Antibody replacements against the protein Q0ATU2

Target, UniProt Q0ATU2: MLDKKARIRTSREYRNVFEKGKRLSGRFLIIYYVENALDNNRFGFITNKKIGMAVIRNRIKRQLRAIVREYQGQVKNKHDIVLVARAGIGKSSFEGMEKDYIAIMKKAGLFARNANKID

Starting antibody Fv, with heavy chain (HC) and light chain (LC) each numbered sequentially: VH: EVQLVESGGGLVQPGGSLRLSCAASGFTVSDNYMNWVRQAPGKGLEWVSIIYSRGSTDYASWAKGRFTISRDNSKNTLYLQMNSLRAEDTAVYYCAREYGSWEYYFDLWGQGTLVTVSS VL: AYDMTQSPSTLSASVGDRVTITCQASQSIDSWLAWYQQKPGKAPKLLIHKASSLESGVPSRFKGSGSGTEFTLTISSLQPDDFATYYCQQYDSYSGEAYTFGGGTKVEIK

The predicted pose of the binder on its target:
């Protein structure tokens, strides 16, 4: 997973993103994002009970963390970003989640120029 | 040059099975997101399924469980296995290449193959 | 369900006419919309992406416009090669199991 300093950890940190951040919806994800005062990005992950049982929610969280980890070097710095899994995400494959993440991050303007097509 | 050629369509009875093929030339199937899209006679376009560059798959909900997308990288060919066919599956089936890693629109289409499901 | 609605379903026009086709989304899709042209017996051909960006090789008489929920495809001077069916497709997001294509607009010779 991400380095500990790249994780949103406290309820206060999550609330700040939800209350002050921008919101964009994708096919399987919603992101909330806001500039932070740090030198780095921080990521948070939310799966609610509507997605399924705990084992399913934990699998989705692991998959989303893996996706974020792969592309974190391409994300513009100084942002707190919360990924909220939508109820239909359980129907998506890993690459479907990845595609959705890339699309929504580009629409948000959070990726650097090189985050286009996966070869 | 760069093209997609579907084959394997035909007449089949309800409940039957059929496997469609899509041969690609001028580019590598496994470097791209490949899709099936269908069109019932006199009707519009309907997305069916996607296979991602690393082999994950996703389906329209009505196709999941009955249709299986796959590929053979050594033959540079995409497949659609269709089982438990119904009259409403009668359509021209197109394979299509998706533009970019974050978009859901198609820059290259095959000519299509007709599937007729009739008693 | 999440839908795209095209109008009109059929349009009769003469060579040289200005033709306008409308596509409406059930919710805002910003500018994430594509237009396709399909001639009888042929596959669809991509004309426009991101509402207004012409694909390479597409004649300049084709113009896409709009954002949010309402989009138009305009052909400024209809040519014989333009008699076809036109489809819009949204690619912003899906809600559940909605299909992404409009129902199509057939442009016929008057």
């Amino acid at each position: 997973m991400l380095d500990k300093k790249a994780r949103i950890r406290t309820s206060r940190e999550y609330r700040n993103v939800f209350e002050k951040g921008k919101r964009l919806s994708g096919r399987f994800l919603i992101i909330y994002y806001v500039e932070n005062a740090l030198d780095n990005n921080r990521f948070g992950f939310i799966t609610n009970k509507k997605i399924g049982m705990a084992v399913i929610r934990n699998r989705i969280k692991r998959q989303l963390r893996a996706i974020v980890r792969e592309y974190q070097g391409q994300v513009k710095n100084k942002h707190d970003i919360v990924l909220v899994a939508r109820a239909g995400i359980g129907k998506s494959s890993f690459e479907g989640m990845e595609k959705d993440y890339i699309a929504i991050m580009k629409k948000a303007g959070l990726f650097a120029r090189n985050a286009n097509k996966i070869d | 040059e760069v093209q997609l050629v579907e084959s394997g369509g035909g007449l089949v009875q309800p409940g039957g099975s059929l496997r469609l093929s899509c041969a690609a030339s001028g580019f590598t199937v496994s470097d791209n997101y490949m899709n099936w899209v269908r069109q019932a006679p006199g009707k519009g376009l309907e997305w069916v399924s996607i296979i991602y560059s690393r082999g994950s798959t996703d389906y329209a909900s009505w196709a999941k469980g009955r249709f299986t997308i796959s590929r053979d990288n050594s033959k540079n060919t995409l497949y659609l296995q269709m089982n438990s066919l119904r009259a409403e599956d009668t359509a021209v089936y197109y394979c299509a290449r998706e533009y970019g890693s974050w978009e859901y629109y198609f820059d290259l289409w095959g000519q299509g193959t007709l599937v007729t499901v009739s008693s | 369900a999440y839908d795209m609605t095209q109008s009109p379903s059929t349009l009769s026009a003469s060579v040289g006419d200005r033709v306008t086709i409308t596509c409406q989304a059930s919710q805002s899709i910003d500018s994430w919309l594509a237009w396709y042209q399909q001639k009888p017996g042929k596959a669809p051909k991509l004309l426009i992406h991101k509402a207004s960006s012409l694909e390479s090789g597409v004649p300049s008489r084709f113009k896409g416009s709009g954002s949010g929920t309402e989009f138009t495809l305009t052909i400024s001077s209809l040519q014989p090669d333009d008699f076809a069916t036109y489809y819009c497709q949204q690619y912003d997001s899906y809600s559940g199991e909605a299909y992404t294509f409009g129902g199509g607009t057939k442009v016929e010779i008057k």

All structures and binding outcomes here are computed predictions, not measurements.

1. What does HC Ser53Arg/Ser101Asn/Leu108Tyr do to the starting design? Prediction: the calculated affinity is about the same, so the start remains the current lead. In CDR-H2, Arg53 only grazes target Glu95, as serine did. In CDR-H3, Asn101 gives up serine's packing and backbone hydrogen bond with target Lys117, while position 108 has no lasting contact either way. The Lys117 interaction may be dispensable.

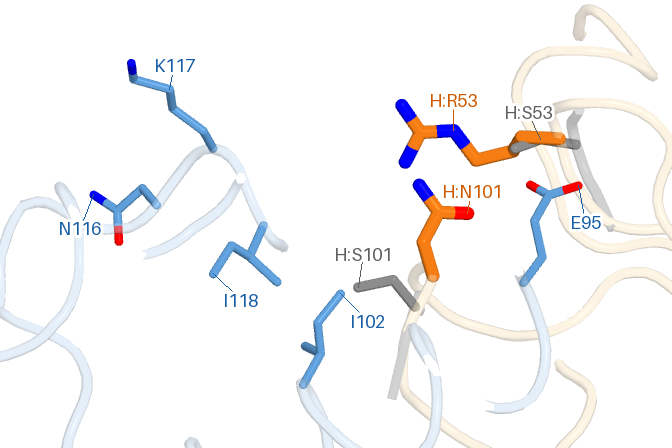
HC Ser101Asn/Ser53Arg near target Glu95 and Lys117, with old side chains gray, new ones orange and target residues blue. These views use one predicted model apiece and draw its polar contacts as dashes; only those that persist from model to model count as bonds in the text.

2. How does HC Tyr33Trp/Ser53Arg/Leu108Tyr fare? Prediction: it scores level with the current lead and is not kept. Trp33 in CDR-H1 rests against target Lys99 just as tyrosine did, and Arg53 brushes target Glu95 and Asp119. HC Trp102 gains packing on Lys99, and HC Tyr104 bonds to the backbone of target Asp100, without net benefit. Either aromatic ring seems adequate at HC 33.

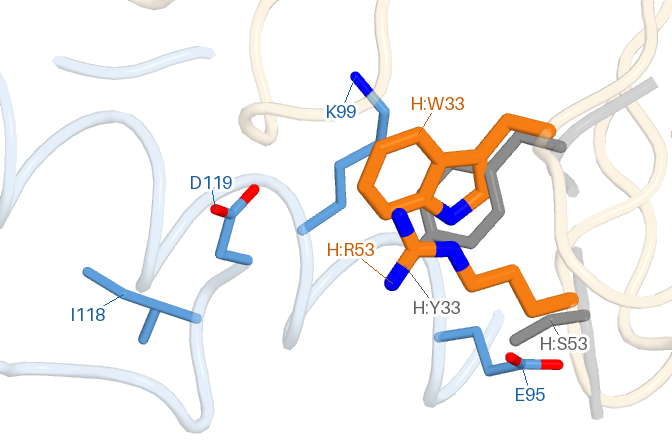
HC Tyr33Trp/Ser53Arg with target Glu95, Lys99, Ile118 and Asp119.

3. What follows from HC Ser53Arg/Ser101Gly/Leu108Tyr? Prediction: modelled binding is essentially unchanged, and the current lead stays. Arg53 now forms a salt bridge with target Asp119, but Gly101, lacking a side chain, loses the hold on target Lys117. Tyr108 again makes no stable contact. The gain and loss may cancel, or both may matter little.

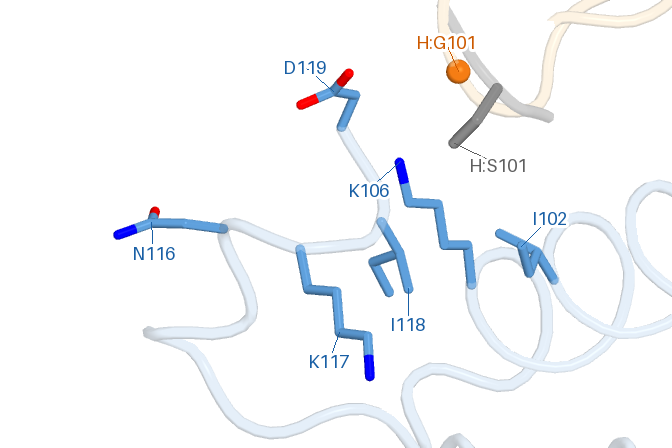
HC Ser101Gly with target Ile102, Lys106 and Asn116 through Asp119.

4. What happens with HC Ser53Arg and LC Tyr in place of Trp32 (Trp32Tyr)? Prediction: computed affinity rises, and both replacements enter the current lead. HC Arg53 pairs its positive charge with target Asp119, where serine only skimmed target Glu95. In CDR-L1, Tyr32 preserves the packing against target Lys107, and LC Ala98 newly meets target Arg27. The salt bridge may help, but it also appears in variant 3, and neither replacement can be credited alone.

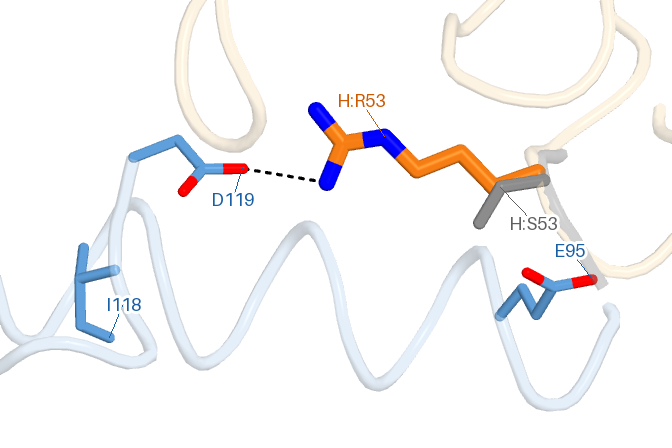
HC Ser53Arg with target Glu95, Ile118 and Asp119.

5. How does HC Gly100Asp/Leu108Tyr with LC Tyr32Trp compare? Prediction: it is strongly disfavored by the calculation and is dropped. No reliable binding arrangement emerges, so contacts cannot explain the result. HC Tyr108 and LC Trp32 are both tolerated in earlier designs, which casts suspicion on Asp100. The glycine there has no lasting target contact, but CDR-H3 may need its small size or flexibility.

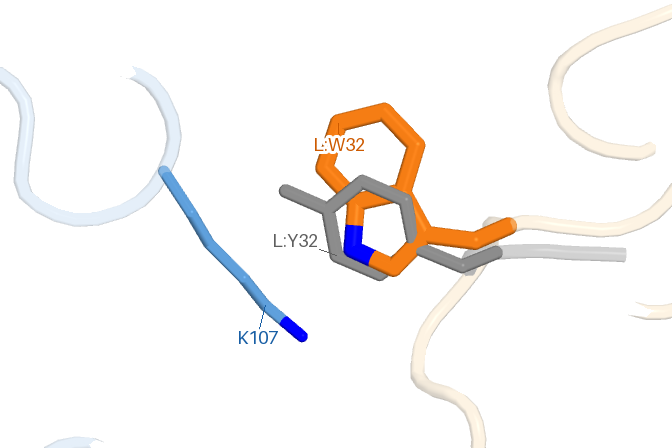
LC Tyr32Trp with target Lys107.

6. What is the effect of HC Tyr99Gly with LC Tyr32Trp? Prediction: the pair is expected to weaken binding, and the current lead holds. HC 99 has no persistent target contact before or after, and either ring at LC 32 lies against target Lys107. Nearby, HC Glu103 loses its backbone hydrogen bond with target Lys99. CDR-H3 may have rearranged, though the responsible replacement is unclear.

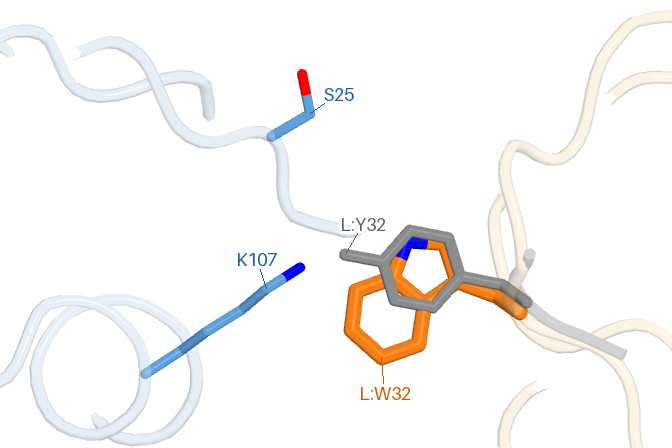
LC Tyr32Trp with target Ser25 and Lys107, the old binder overlaid on the new pose.

7. Where does LC Tyr32Trp/Tyr91Trp/Ser95Thr stand? Prediction: it scores far above the current lead and takes its place. Where Tyr32 packed on target Lys107, Trp32 now also covers Ala103 and Ile104 on that helix and hydrogen-bonds to the backbone of target Ser25. In CDR-L3, two previously disengaged positions reach the target: Trp91 lies against Gly26 and Arg27, and Thr95 lightly meets Arg27, Phe28 and Gly88. HC Tyr104 gains contacts with target Asp100 and Ala103, although LC Asp92 loses its salt bridge to Lys107. Since Trp32 lacks this reach in variant 6, its broad ring probably depends on the changed CDR-L3.

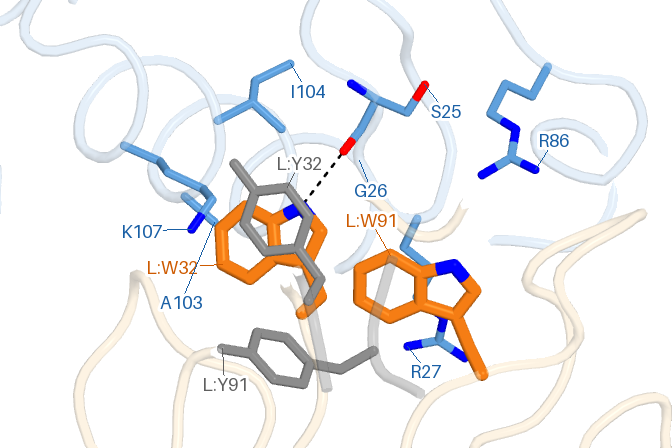
LC Tyr32Trp/Tyr91Trp with target Ser25, Gly26, Arg27, Ala103 and Lys107, the old binder overlaid on the new pose.

8. What does LC Glu97Asp do? Prediction: modelled affinity falls, so glutamate stays. Glu97 in CDR-L3 packs against target Lys91 and forms a salt bridge with it. Aspartate retains only the backbone hydrogen bond with target Arg27, and HC Asp58 also loses its bonds to target Ser93. The charge is identical, so a side chain one carbon shorter probably cannot reach the lysine.

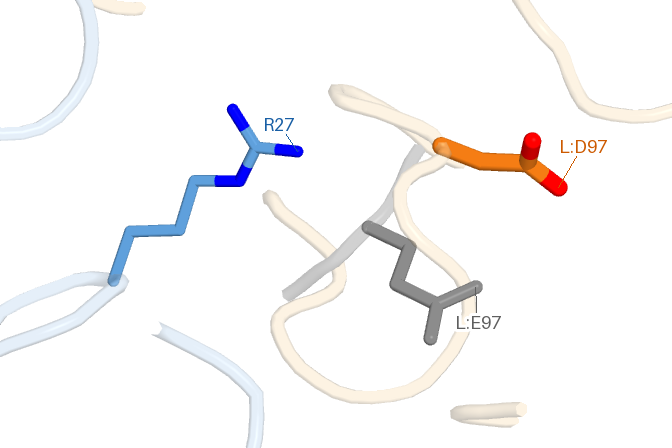
LC Glu97Asp with target Arg27, the old binder overlaid on the new pose.

9. How does the calculation treat HC Glu98Thr? Prediction: computed affinity falls sharply, and the replacement is discarded. Glu98 in CDR-H3 lies against target Lys99 and pairs with its charge. The short, neutral threonine does neither, merely grazing target Lys117, and the antibody adopts a different pose. This single replacement suggests that the salt bridge anchors the binding orientation.

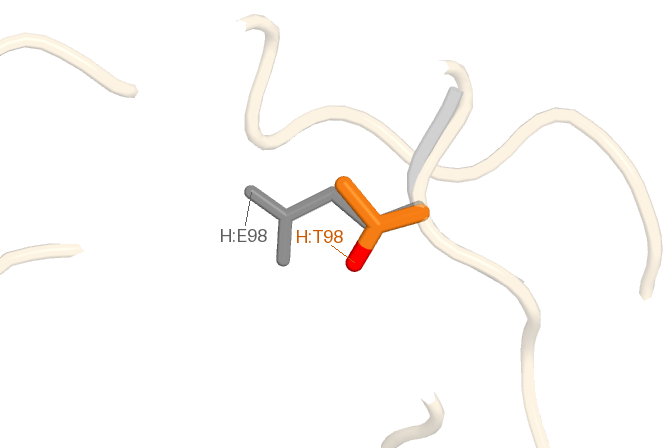
HC Glu98Thr, the old binder overlaid on the new pose, with no target residue near enough to draw.

10. What comes of LC Trp91Tyr/Thr95Ser? Prediction: the variant scores far below the current lead and is not kept. Tyr91 abandons target Gly26 and Arg27, and Ser95 loses threonine's light contacts. HC Tyr104 lets go of target Arg27 and Asp100, and the restored salt bridge from LC Asp92 to target Lys107 does not compensate. LC Trp32 is still present, so it cannot deliver variant 7's gain alone. The contacts point more to Trp91 than to Thr95, but the two change together.

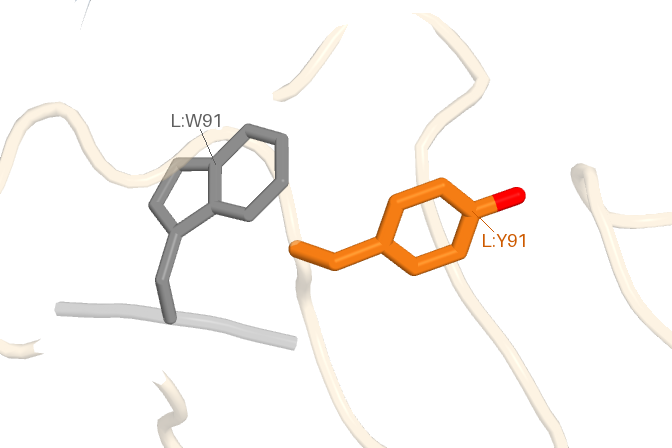
LC Trp91Tyr, the old binder overlaid on the new pose, with no target residue near enough to draw.

11. How does HC Glu103Trp with LC Lys50Asp/Ser93Glu fare? Prediction: it is favored by the calculation and becomes the current lead. HC Trp103 trades a backbone hydrogen bond with target Lys99 for packing on Lys99 and Ile102. In CDR-L2, Asp50 forms a salt bridge with target Lys107, where lysine had no stable contact. LC Glu93 replaces a backbone bond to target Arg86 with a salt bridge, and bonds to the backbone of target Ala87 and Gly88. The pose shifts, and HC Trp102 leaves Ile102. Acids plausibly suit these basic patches, though the three contributions cannot be separated.

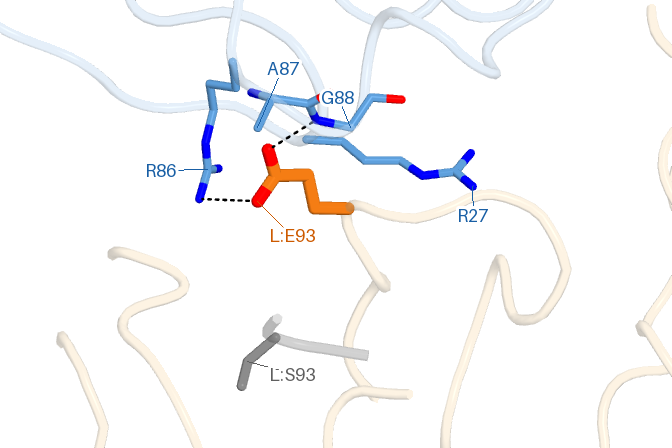
LC Ser93Glu with target Arg27, Arg86, Ala87 and Gly88, the old binder overlaid on the new pose.

12. What about HC Arg54Glu with LC Trp91Ser/Asp92Tyr? Prediction: expected affinity falls, and none is retained. Arg54 in CDR-H2 forms salt bridges with target Glu70 and Glu98, whereas Glu54 puts a negative charge beside those acids and target Glu95. LC Ser91 makes a backbone bond with target Arg27 but loses the ring's packing. LC Tyr92 adds packing and hydrogen bonds with target Ser25 and Arg86. Repulsion and the missing tryptophan probably outweigh those additions.

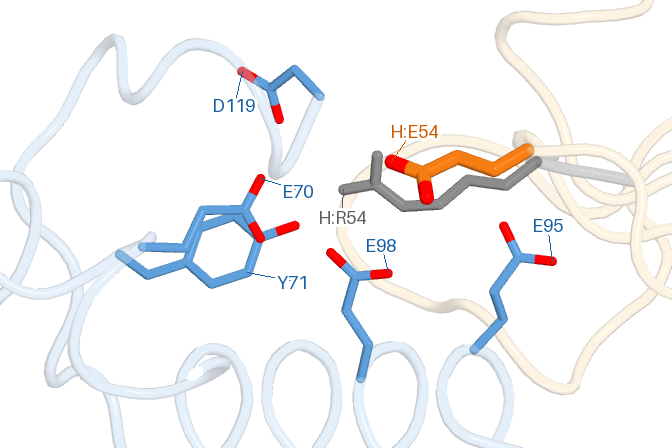
HC Arg54Glu with target Glu70, Glu95 and Glu98.

13. What does HC Gly100Ser change? Prediction: it probably weakens modelled binding, so glycine stays. Gly100 skims target Lys106, while serine finds no lasting partner. The pose shifts, HC Trp103 comes off target Lys99 and Ile102, and HC Arg54 swaps its salt bridge with target Glu70 for one with Glu95. Together with variant 5, this hints that a side chain here disturbs CDR-H3.

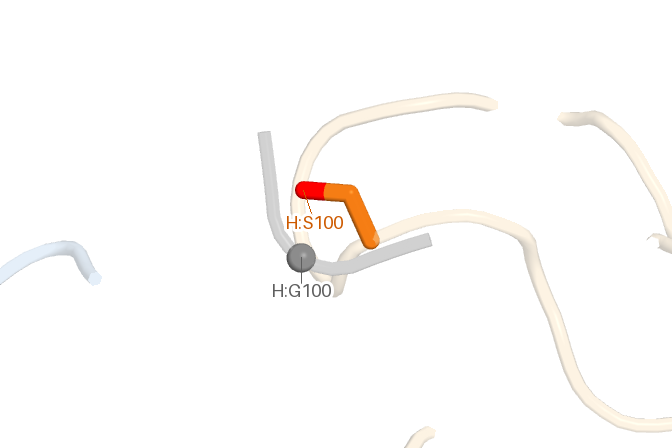
HC Gly100Ser, with no target residue near enough to draw.

14. How does HC Asp58Glu compare? Prediction: it scores slightly above the current lead and is carried forward. By this stage Asp58 in CDR-H2 only brushes target Ser93. Glutamate forms a salt bridge with target Arg27, presumably because its extra carbon brings the same charge within reach.

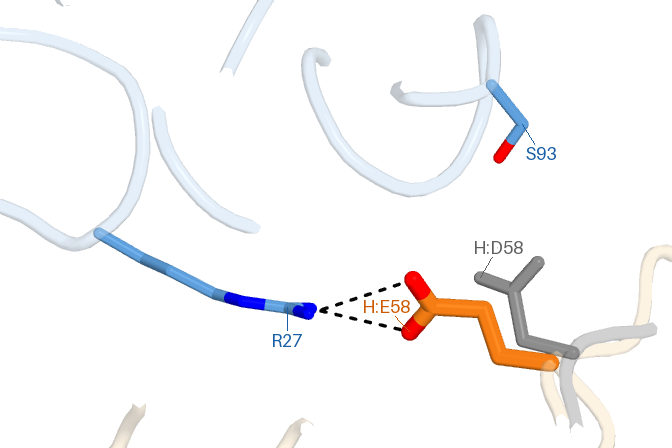
HC Asp58Glu with target Arg27 and Ser93.

15. What is the effect of HC Ser56Arg? Prediction: it is probably disfavored by the calculation, and serine is retained. Ser56 hydrogen-bonds with target Glu95. Arginine still packs there but bonds to target Ser93 instead. HC Arg54 and Gly55 lose their backbone bonds to Glu95, and HC Glu58 loses its bridge to target Arg27. A small polar residue seems to let this turn fit around Glu95.

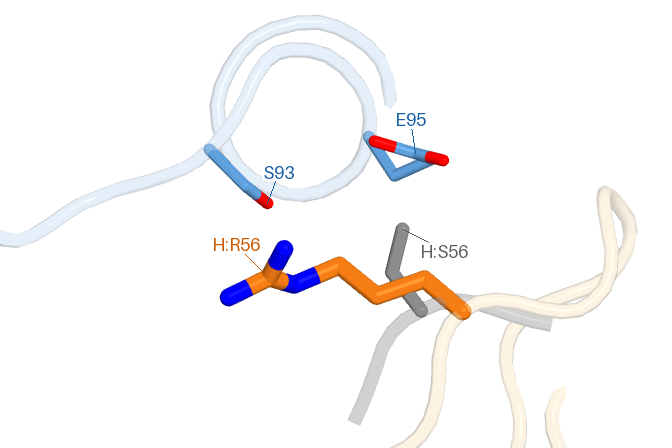
HC Ser56Arg with target Ser93 and Glu95.

16. What happens with HC Asp31Ser? Prediction: computed affinity holds steady, and the current lead is unchanged. Neither residue at this CDR-H1 position engages the target consistently. Hydrogen bonds appear elsewhere, including HC Tyr52 to target Arg27 and HC Ser101 to target Lys106, but bring no clear advantage.

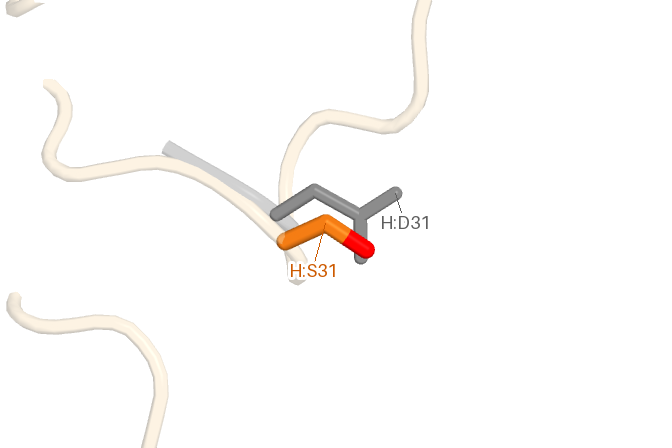
HC Asp31Ser, with no target residue near enough to draw.

17. Where does HC Trp102Asp stand? Prediction: it scores about even with the current lead and is not adopted. Trp102 packs against a target helix in the starting design but has no stable contact by now, and aspartate makes none either. HC Arg53 gains contacts with target Asp119, while HC Arg54 loses its bridge to target Glu70. The large ring appears to have become dispensable.

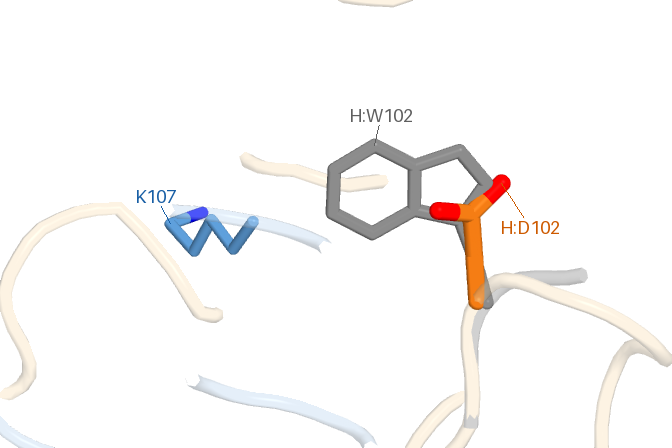
HC Trp102Asp with target Lys107.

18. What does HC Asp31Ser/Tyr99Gly/Trp102Glu do? Prediction: it is expected to strengthen binding slightly, and all three replacements join the current lead. None of these positions holds the target before or after, so direct contacts do not explain the gain. Altered CDR-H3 flexibility, or added negative charge near a lysine-rich helix, might contribute.

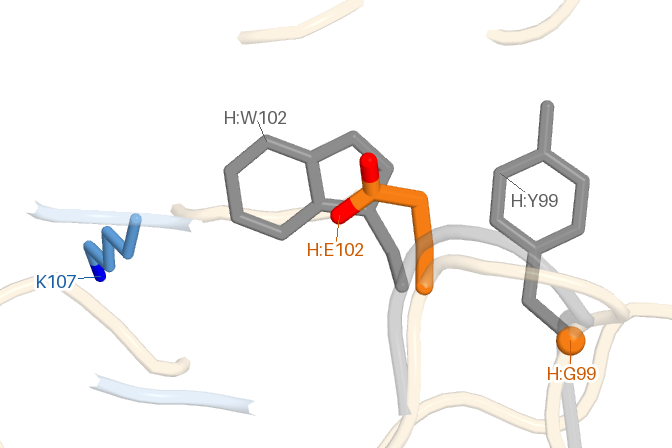
HC Trp102Glu/Tyr99Gly with target Lys107.

Variant 18 is the best design overall, with a confidently modelled interface and predicted binding far above the start. It carries HC Asp31Ser/Ser53Arg/Asp58Glu/Tyr99Gly/Trp102Glu/Glu103Trp and LC Lys50Asp/Tyr91Trp/Ser93Glu/Ser95Thr.

Final sequence: VH: EVQLVESGGGLVQPGGSLRLSCAASGFTVSSNYMNWVRQAPGKGLEWVSIIYRRGSTEYASWAKGRFTISRDNSKNTLYLQMNSLRAEDTAVYYCAREGGSEWYYFDLWGQGTLVTVSS VL: AYDMTQSPSTLSASVGDRVTITCQASQSIDSWLAWYQQKPGKAPKLLIHDASSLESGVPSRFKGSGSGTEFTLTISSLQPDDFATYYCQQWDEYTGEAYTFGGGTKVEIK

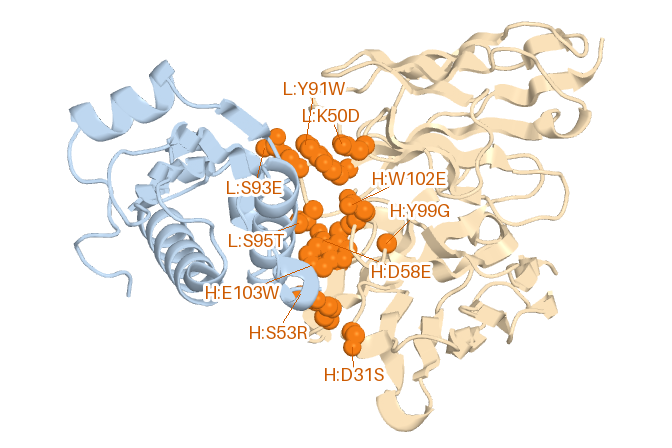
The final complex, with the target pale blue, the binder pale orange and side chains that differ from the start as orange spheres.

Against this target, the predictions favor aromatic packing surrounded by matched charges. HC Tyr33, Tyr52, Trp103 and Tyr104 gather around target Lys99. LC Trp32 covers target Ala103, Ile104 and Lys107 when accompanied by LC Trp91 and Thr95, with Trp91 lying on the target's Gly26 and Arg27 loop.

The favored designs offer acids to the target's basic residues: HC Glu98 to Lys99, HC Glu58 to Arg27, LC Asp50 to Lys107 and LC Glu93 to Arg86. Glutamate is preferred over aspartate at LC 97 and, slightly, at HC 58. The target's acidic patch of Glu70, Glu95 and Glu98 instead suits HC Arg54, with the small HC Gly55 and Ser56 supplying hydrogen bonds.

The calculations argue against removing the acid at HC 98, and probably against enlarging HC Gly100 or Ser56. They also disfavor variants that shrink LC Trp91 or put an acid at HC 54, although those changes occur only in combinations.